Q: A tyrosine in a loop stands out at this mostly helical site on a lysozyme inhibitor LprI family protein from Photobacterium. How does the nanobody meet it?

Target: MTSTDHLTQTEMNQMASDSYNRSLSKMNEIYSQLMNKLDNDQTEAYGSAQSKWIEYIEAHARSVANMYKGGSIYPLIYYSELETLVFERTARLQSELDELENIGLP

Starting nanobody: QVQLQESGGGLVQAGGSLRLSCAASGTLSNFFAVGWYRQAPGKEREFVATIFGVSLPFYADSVKGRFTISRDNAKNTVYLQMNSLKPEDTAVYYCAVDSKLRPGKEYWGQGTQVTVSS

Backbone model:
Amino acid sequence: MTSTDHLTQTEMNQMASDSYNRSLSKMNEIYSQLMNKLDNDQTEAYGSAQSKWIEYIEAHARSVANMYKGGSIYPLIYYSELETLVFERTARLQSELDELENIGLP
Amino acid sequence: QVQLQESGGGLVQAGGSLRLSCAASGTLSNFFAVGWYRQAPGKEREFVATIFGVSLPFYADSVKGRFTISRDNAKNTVYLQMNSLKPEDTAVYYCAVDSKLRPGKEYWGQGTQVTVSS
Repeated sequence: MTSTDHLTQTEMNQMASDSYNRSLSKMNEIYSQLMNKLDNDQTEAYGSAQSKWIEYIEAHARSVANMYKGGSIYPLIYYSELETLVFERTARLQSELDELENIGLP
Repeated sequence: QVQLQESGGGLVQAGGSLRLSCAASGTLSNFFAVGWYRQAPGKEREFVATIFGVSLPFYADSVKGRFTISRDNAKNTVYLQMNSLKPEDTAVYYCAVDSKLRPGKEYWGQGTQVTVSS
């Protein structure tokens, strides 16, 4: 294995994809917990919102990475942006889940 | 019009630790990567560490296992925790960011001196 600055772009891209997938799995765990606490009407509304949000972040990440279209770095930028958006969404979902769990009286 | 300010440098004995901070006047989320570089007298500037997104770090082999880069978007700050410092770590340390929407556009701090005495 090589020393300083010898990671290939392919290796860096794969690491970014892996990091994104881990963040996505964590988000999905919290999302599932939230869904389990909602009634049927709310579950349907949240499901629709979550689906639209996934479409949004893919489009947004493409817009950020588009400045590197055709370049080998494109996947690194794309997945890093996705991870950032997933992190923000996870914090929001966690906050909403915490609210539901903590609204009850002691 | 991003301005970067490094802090946390100083004089430390070999084996010691320092934590560098890079505070940005703009929002760090506008940049896909934030990195640390260093330059010793008479040598070329060299890569130390970078962080992509929220949690994806890369390190130069010479610092791997000793240095840790982290990012706190709420404080708009990137940190470099430097442990087990060696005299060869002596350099001016710079933080730098790469623009998301302007390929090749980089913004650099003015640097902070780290001196490791034996």

A: Numbering each chain sequentially, without an antibody scheme, that tyrosine is target Y68, touched by binder F32 in CDR1 and P103 in CDR3. CDR2 lies against the target's helices. These structures and binding effects may be plausible, but all are predicted and none is measured.

Q: What does the mutation P to K at position 103 do?

A: Binder P103 rests against target M67 and Y68. With lysine, computed binding goes up, making this the best design so far. K103 keeps both neighbours, but the nanobody shifts: its G104 backbone hydrogen-bonds to target Y68 and its F58 reaches target L76, while some other CDR2 contacts lapse. Removing proline's rigid ring may let CDR3 settle more comfortably.

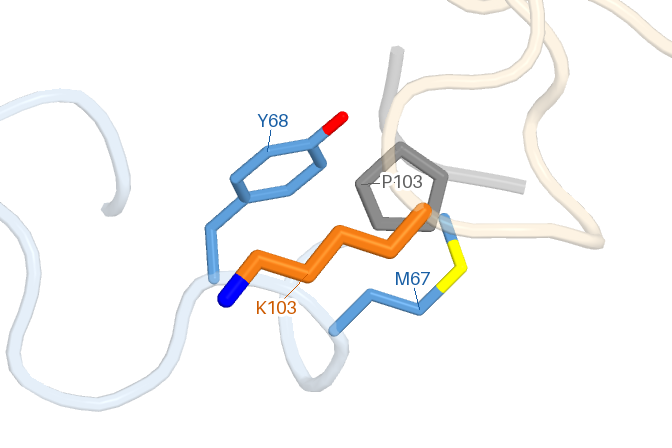
P to K at position 103, with the old side chain gray, the new one orange, and target M67 and Y68 blue. These views use one predicted model apiece and draw its polar contacts as dashes; the text goes by what most predictions agree on, which may be fewer bonds.

Q: And E to I at position 106?

A: Binder E106, in CDR3, has no lasting contact with the target. Computed binding stays about level, so the mutation is left out. Isoleucine finds no partner either, which probably explains the indifference.

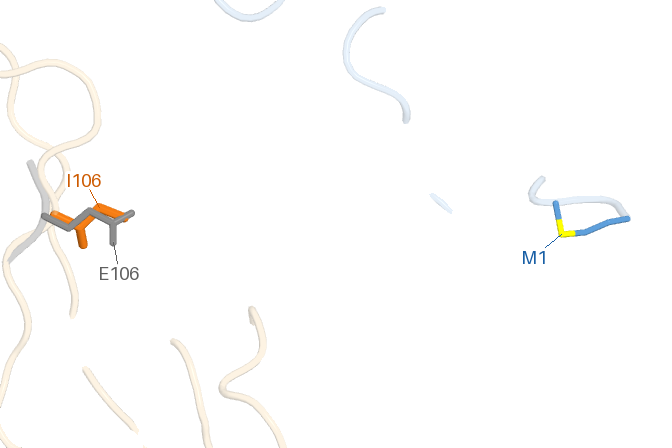
E to I at position 106, with target M1.

Q: What about A to V at position 33 with K to R at position 100?

A: Binder A33, in CDR1, lacks a steady partner, while K100, in CDR3, touches target V64 and forms a salt bridge with target E81. Computed binding goes down, and neither mutation stays. R100 keeps lysine's contacts and V33 adds none, but the new contacts of binder G104 and F58 disappear as some older CDR2 contacts return. Either larger side chain could be responsible.

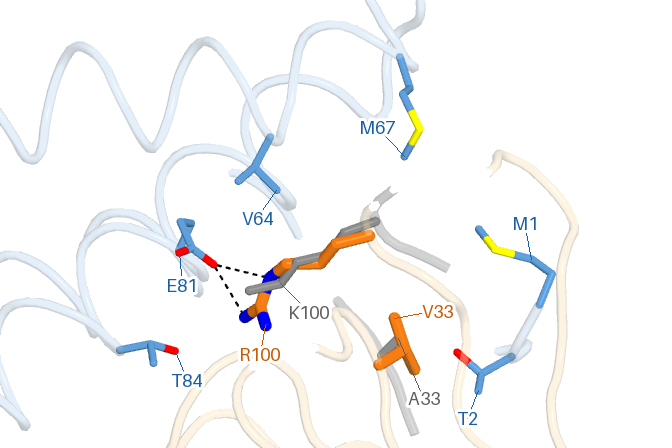
K to R at position 100 and A to V at position 33, with target residues including V64 and E81.

Q: How does F to I at position 58 fare?

A: Binder F58, in CDR2, lies against target M12, M15 and L76. Here computed binding goes down, so phenylalanine remains. In a shifted pose, I58 touches target L7 and both methionines but misses L76. A broad aromatic ring probably fills this hydrophobic patch better.

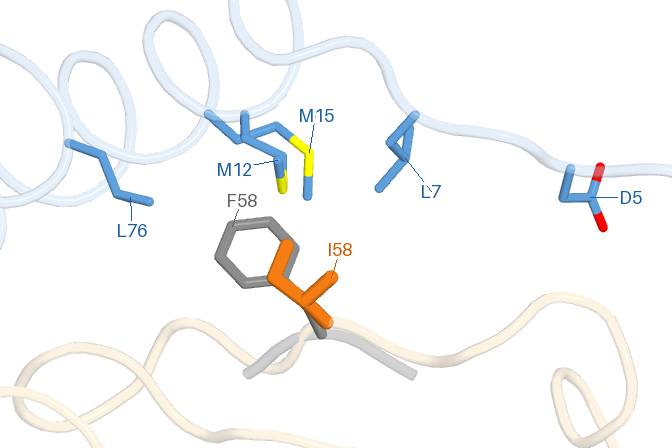
F to I at position 58, with target L7, M12, M15 and L76.

Q: Suppose a design combines F to L at position 52, S to L at position 99 and K to M at position 100?

A: Binder F52, in CDR2, contacts target L76; S99 grazes target M67; and K100 meets target V64 and E81. Computed binding goes down sharply, and the design is dropped. No reliable pose emerges. Neutral methionine cannot keep the salt bridge, a plausible cost that cannot be separated from the other mutations.

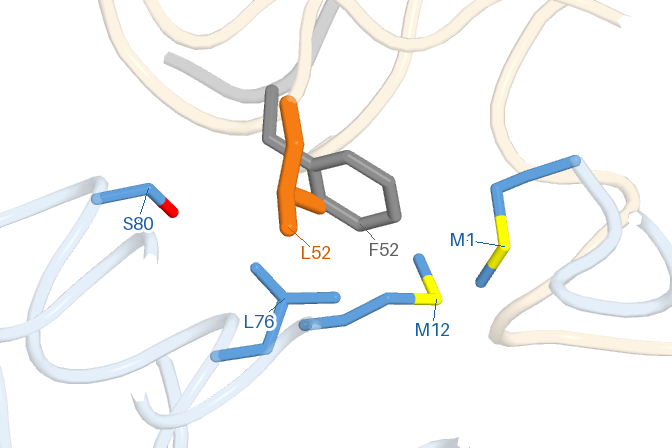
F to L at position 52, overlaid on the earlier pose, with target M12, L76 and S80.

Q: What happens with K to R at position 103?

A: Binder K103 lies along target M67 and Y68. There is little change in computed binding, and lysine stays. Arginine keeps both contacts and adds a hydrogen bond to the target's M67 backbone, so either long, positive side chain seems to suit this loop.

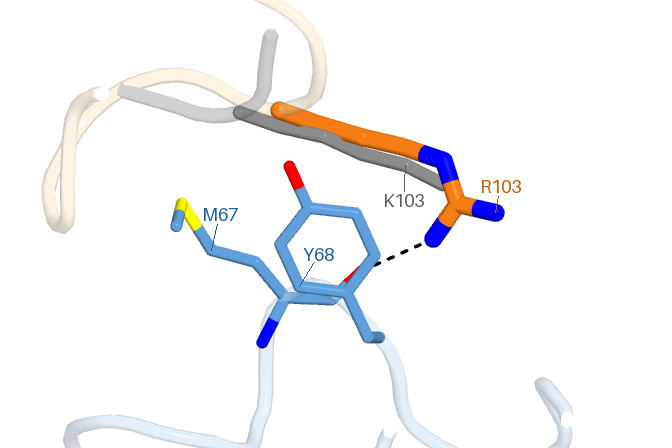
K to R at position 103, with target M67 and Y68.

Q: And G to D at position 53, Y to W at position 59 and E to L at position 106?

A: In CDR2, binder G53 brushes target S80 and T84, and Y59 brushes target D5; binder E106 has no regular contact. Computed binding goes down a long way, so none is kept. Without a dependable pose the cause is uncertain, though aspartate may crowd a helix that is already acidic.

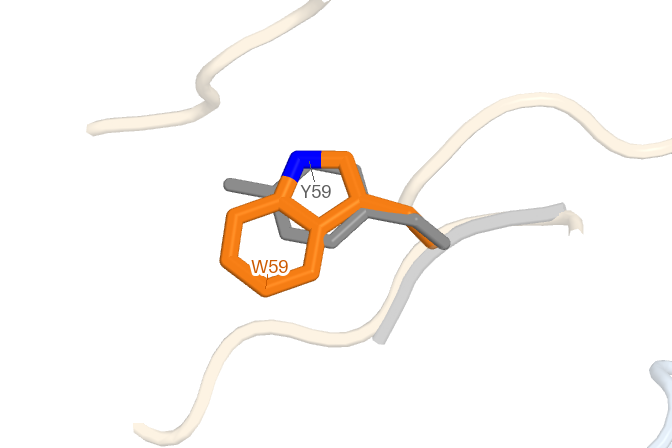
Y to W at position 59, overlaid on the earlier pose.

Q: What comes of F to W at position 52 with S to T at position 55?

A: Binder F52 touches target L76, and S55, also in CDR2, hydrogen-bonds to target E83. Computed binding goes up, and both mutations join K103 in the best design so far. W52 spans target L76, I77 and S80. T55 hydrogen-bonds to target S19, holds target E83 through side chain and backbone, and touches target F87. The backbone of binder V54 regains its bond to E83, although binder G104 loses its bond to the loop. The larger ring and added methyl group probably improve packing, but their shares are unknown.

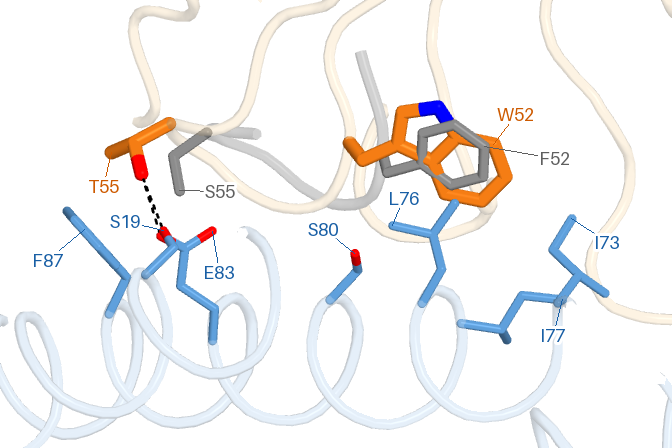
F to W at position 52 and S to T at position 55, with target S19, L76, I77, S80, E83 and F87.

Q: How about V to L at position 34 with L to I at position 56?

A: Binder V34, in CDR1, makes no stable contact, while L56, in CDR2, sits against target M15 and A16. Computed binding holds roughly steady, and neither is adopted. L34 gains no partner, and I56 meets target A16, S19, S80 and E83, apparently an even trade.

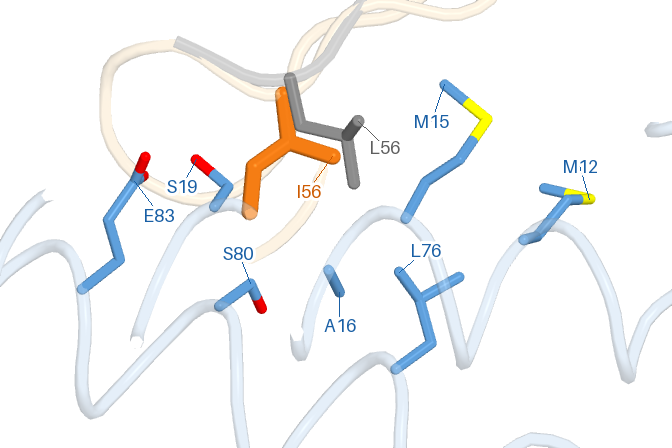
L to I at position 56, with target M15, A16, S19, S80 and E83.

Q: What do F to Y at position 32 and G to Y at position 53 do together?

A: Binder F32 nestles among target V64, Y68 and I77, while G53 skims target S80, E83 and T84. Computed binding goes down steeply, and both are discarded. No trustworthy pose results. Both designs that replace G53 fare badly, suggesting little room there, but neither isolates that position.

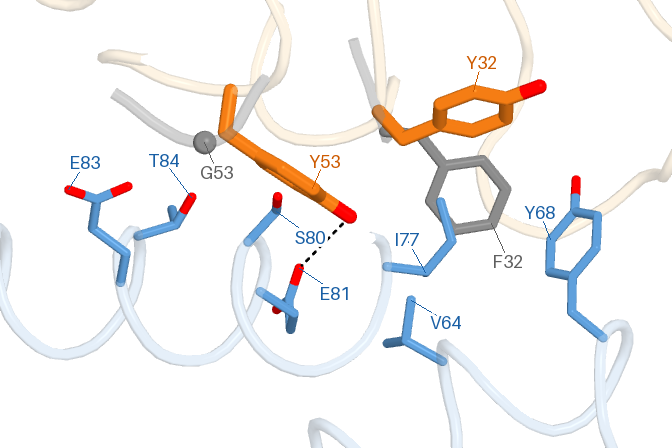
F to Y at position 32 and G to Y at position 53, with target V64, Y68, I77, S80, E83 and T84.

Q: And K to I at position 103 with G to A at position 104?

A: Binder K103 contacts target M67 and Y68, and G104 just reaches that tyrosine. The pair sends computed binding far down and is set aside. The binder cannot be placed with confidence. A branched side chain and the loss of flexible glycine might restrict CDR3, or the lost charge might matter.

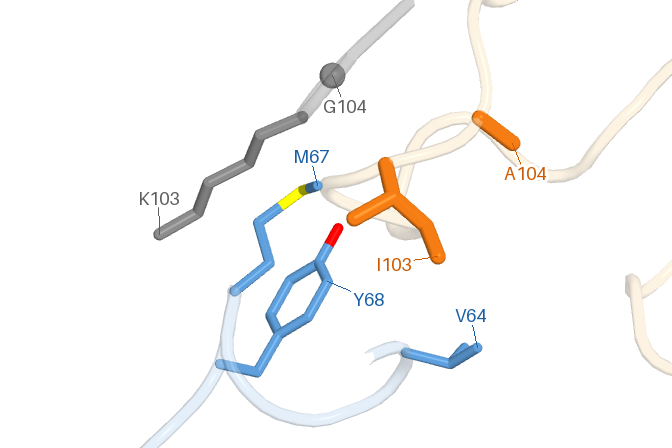
K to I at position 103 and G to A at position 104, overlaid on the earlier pose, with target V64, M67 and Y68.

Q: What about F to L at position 32, D to S at position 98 and R to V at position 102?

A: Binder F32 touches target V64, Y68 and I77. In CDR3, D98 has no steady partner and R102 grazes target M67. Computed binding goes up, and all three enter the best design so far. L32 retains target Y68 and I77, S98 and V102 add nothing new, and binder T55 loses its bond to target S19. These contacts do not explain the gain, and no single mutation can take the credit.

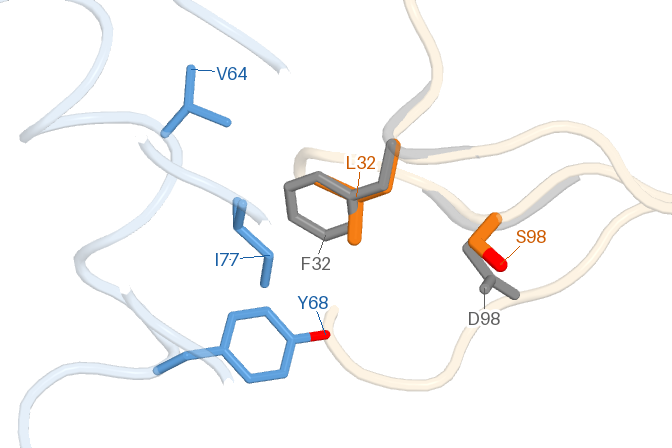
F to L at position 32 and D to S at position 98, with target V64, Y68 and I77.

Q: What does L to I at position 56 do alone?

A: Binder L56 still rests on target M15 and A16. Computed binding is essentially unchanged, so leucine stays. I56 again swaps target M15 for S19, S80 and E83. Binder T55 regains its bond to target S19 while W52 leaves target S80, so gains and losses may cancel.

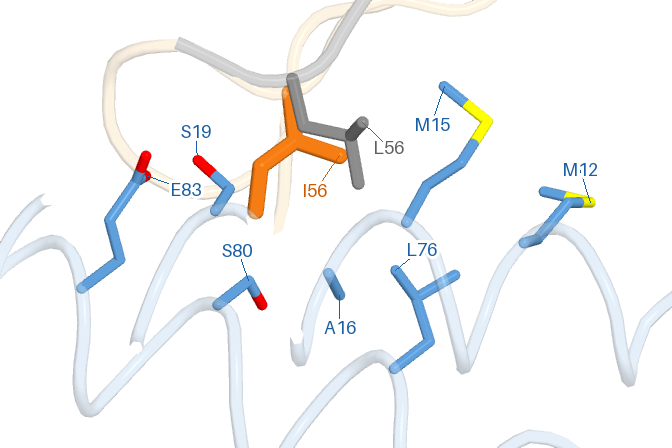
L to I at position 56, with target M15, A16, S19, S80 and E83.

Q: How does T to Y at position 55 turn out?

A: Binder T55 bonds to target E83 through side chain and backbone, and touches target F87. With tyrosine, computed binding goes down, so threonine is retained. Y55 preserves the packing and backbone bond but loses the side-chain bond. Its hydroxyl probably sits too far out to do what those of serine and threonine do.

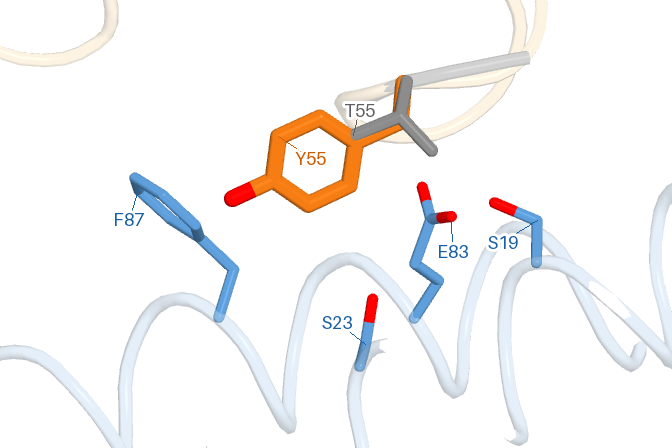
T to Y at position 55, with target S19, S23, E83 and F87.

Q: And L to P at position 32, K to R at position 103 and G to S at position 104?

A: Binder L32 meets target Y68 and I77, K103 meets target M67 and Y68, and G104 brushes that tyrosine. Computed binding goes down heavily, and the design is not kept. No credible pose remains. Since R103 alone is tolerated in an earlier design, suspicion falls on proline constraining CDR1 or on the loss of G104.

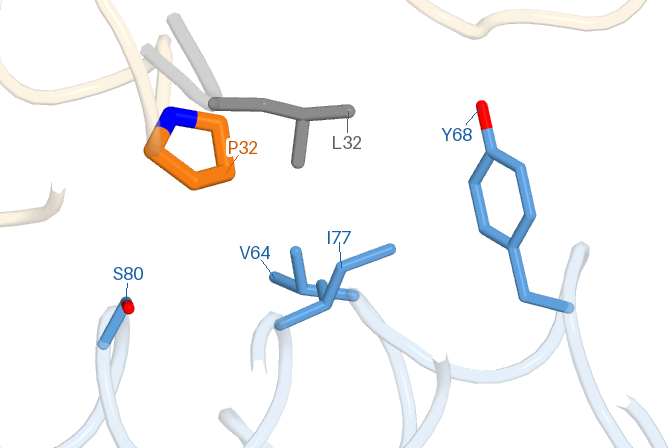
L to P at position 32, overlaid on the earlier pose, with target V64, Y68, I77 and S80.

Q: What follows from W to F at position 52, V to L at position 102 and K to P at position 103?

A: Binder W52 lies on target L76 and S80, V102 skims target M67, and K103 touches target M67 and Y68. Computed binding goes down, so none carries forward. F52 contacts target L76 and I77, L102 has no firm contact, and P103 keeps lysine's neighbours. Undoing two mutations from earlier gains probably explains the drop, though L102 may contribute.

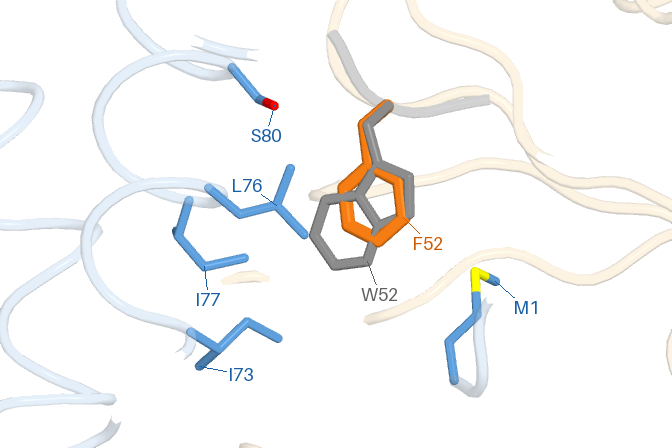
W to F at position 52, with target I73, L76, I77 and S80.

Q: Which design is best overall?

A: The one carrying L32, W52, T55, S98, V102 and K103. Its computed binding is far above that of the start, with moderate confidence in the predicted interface.

Its sequence: QVQLQESGGGLVQAGGSLRLSCAASGTLSNFLAVGWYRQAPGKEREFVATIWGVTLPFYADSVKGRFTISRDNAKNTVYLQMNSLKPEDTAVYYCAVSSKLVKGKEYWGQGTQVTVSS

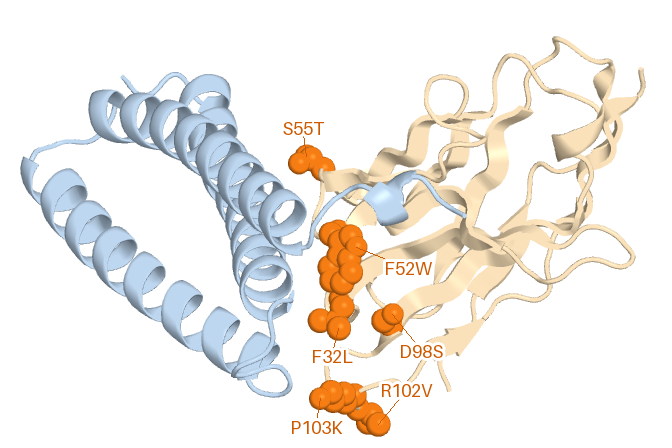
The whole final complex, with the target pale blue, the binder pale orange and side chains that differ from the start as orange spheres.

Q: What does this target want from a binder?

A: The predictions favor hydrophobic cover for its helices: binder W52 on target L76, an aromatic ring at position 58 against target M12 and M15, V54 by target T84 and F87, and leucine or isoleucine at position 56. They also favor partners for the target's glutamates: a small hydroxyl side chain at binder position 55 for E83, helped by the CDR2 backbone, and lysine at position 100 for E81. Around target Y68, they favor lysine or arginine over proline at binder position 103 and accept leucine or phenylalanine at position 32.

They argue against isoleucine at binder position 58 and tyrosine at position 55. Less certainly, because the evidence comes from combined mutations, they argue against removing the charge of binder K100, placing proline at position 32, or replacing binder G53 or G104.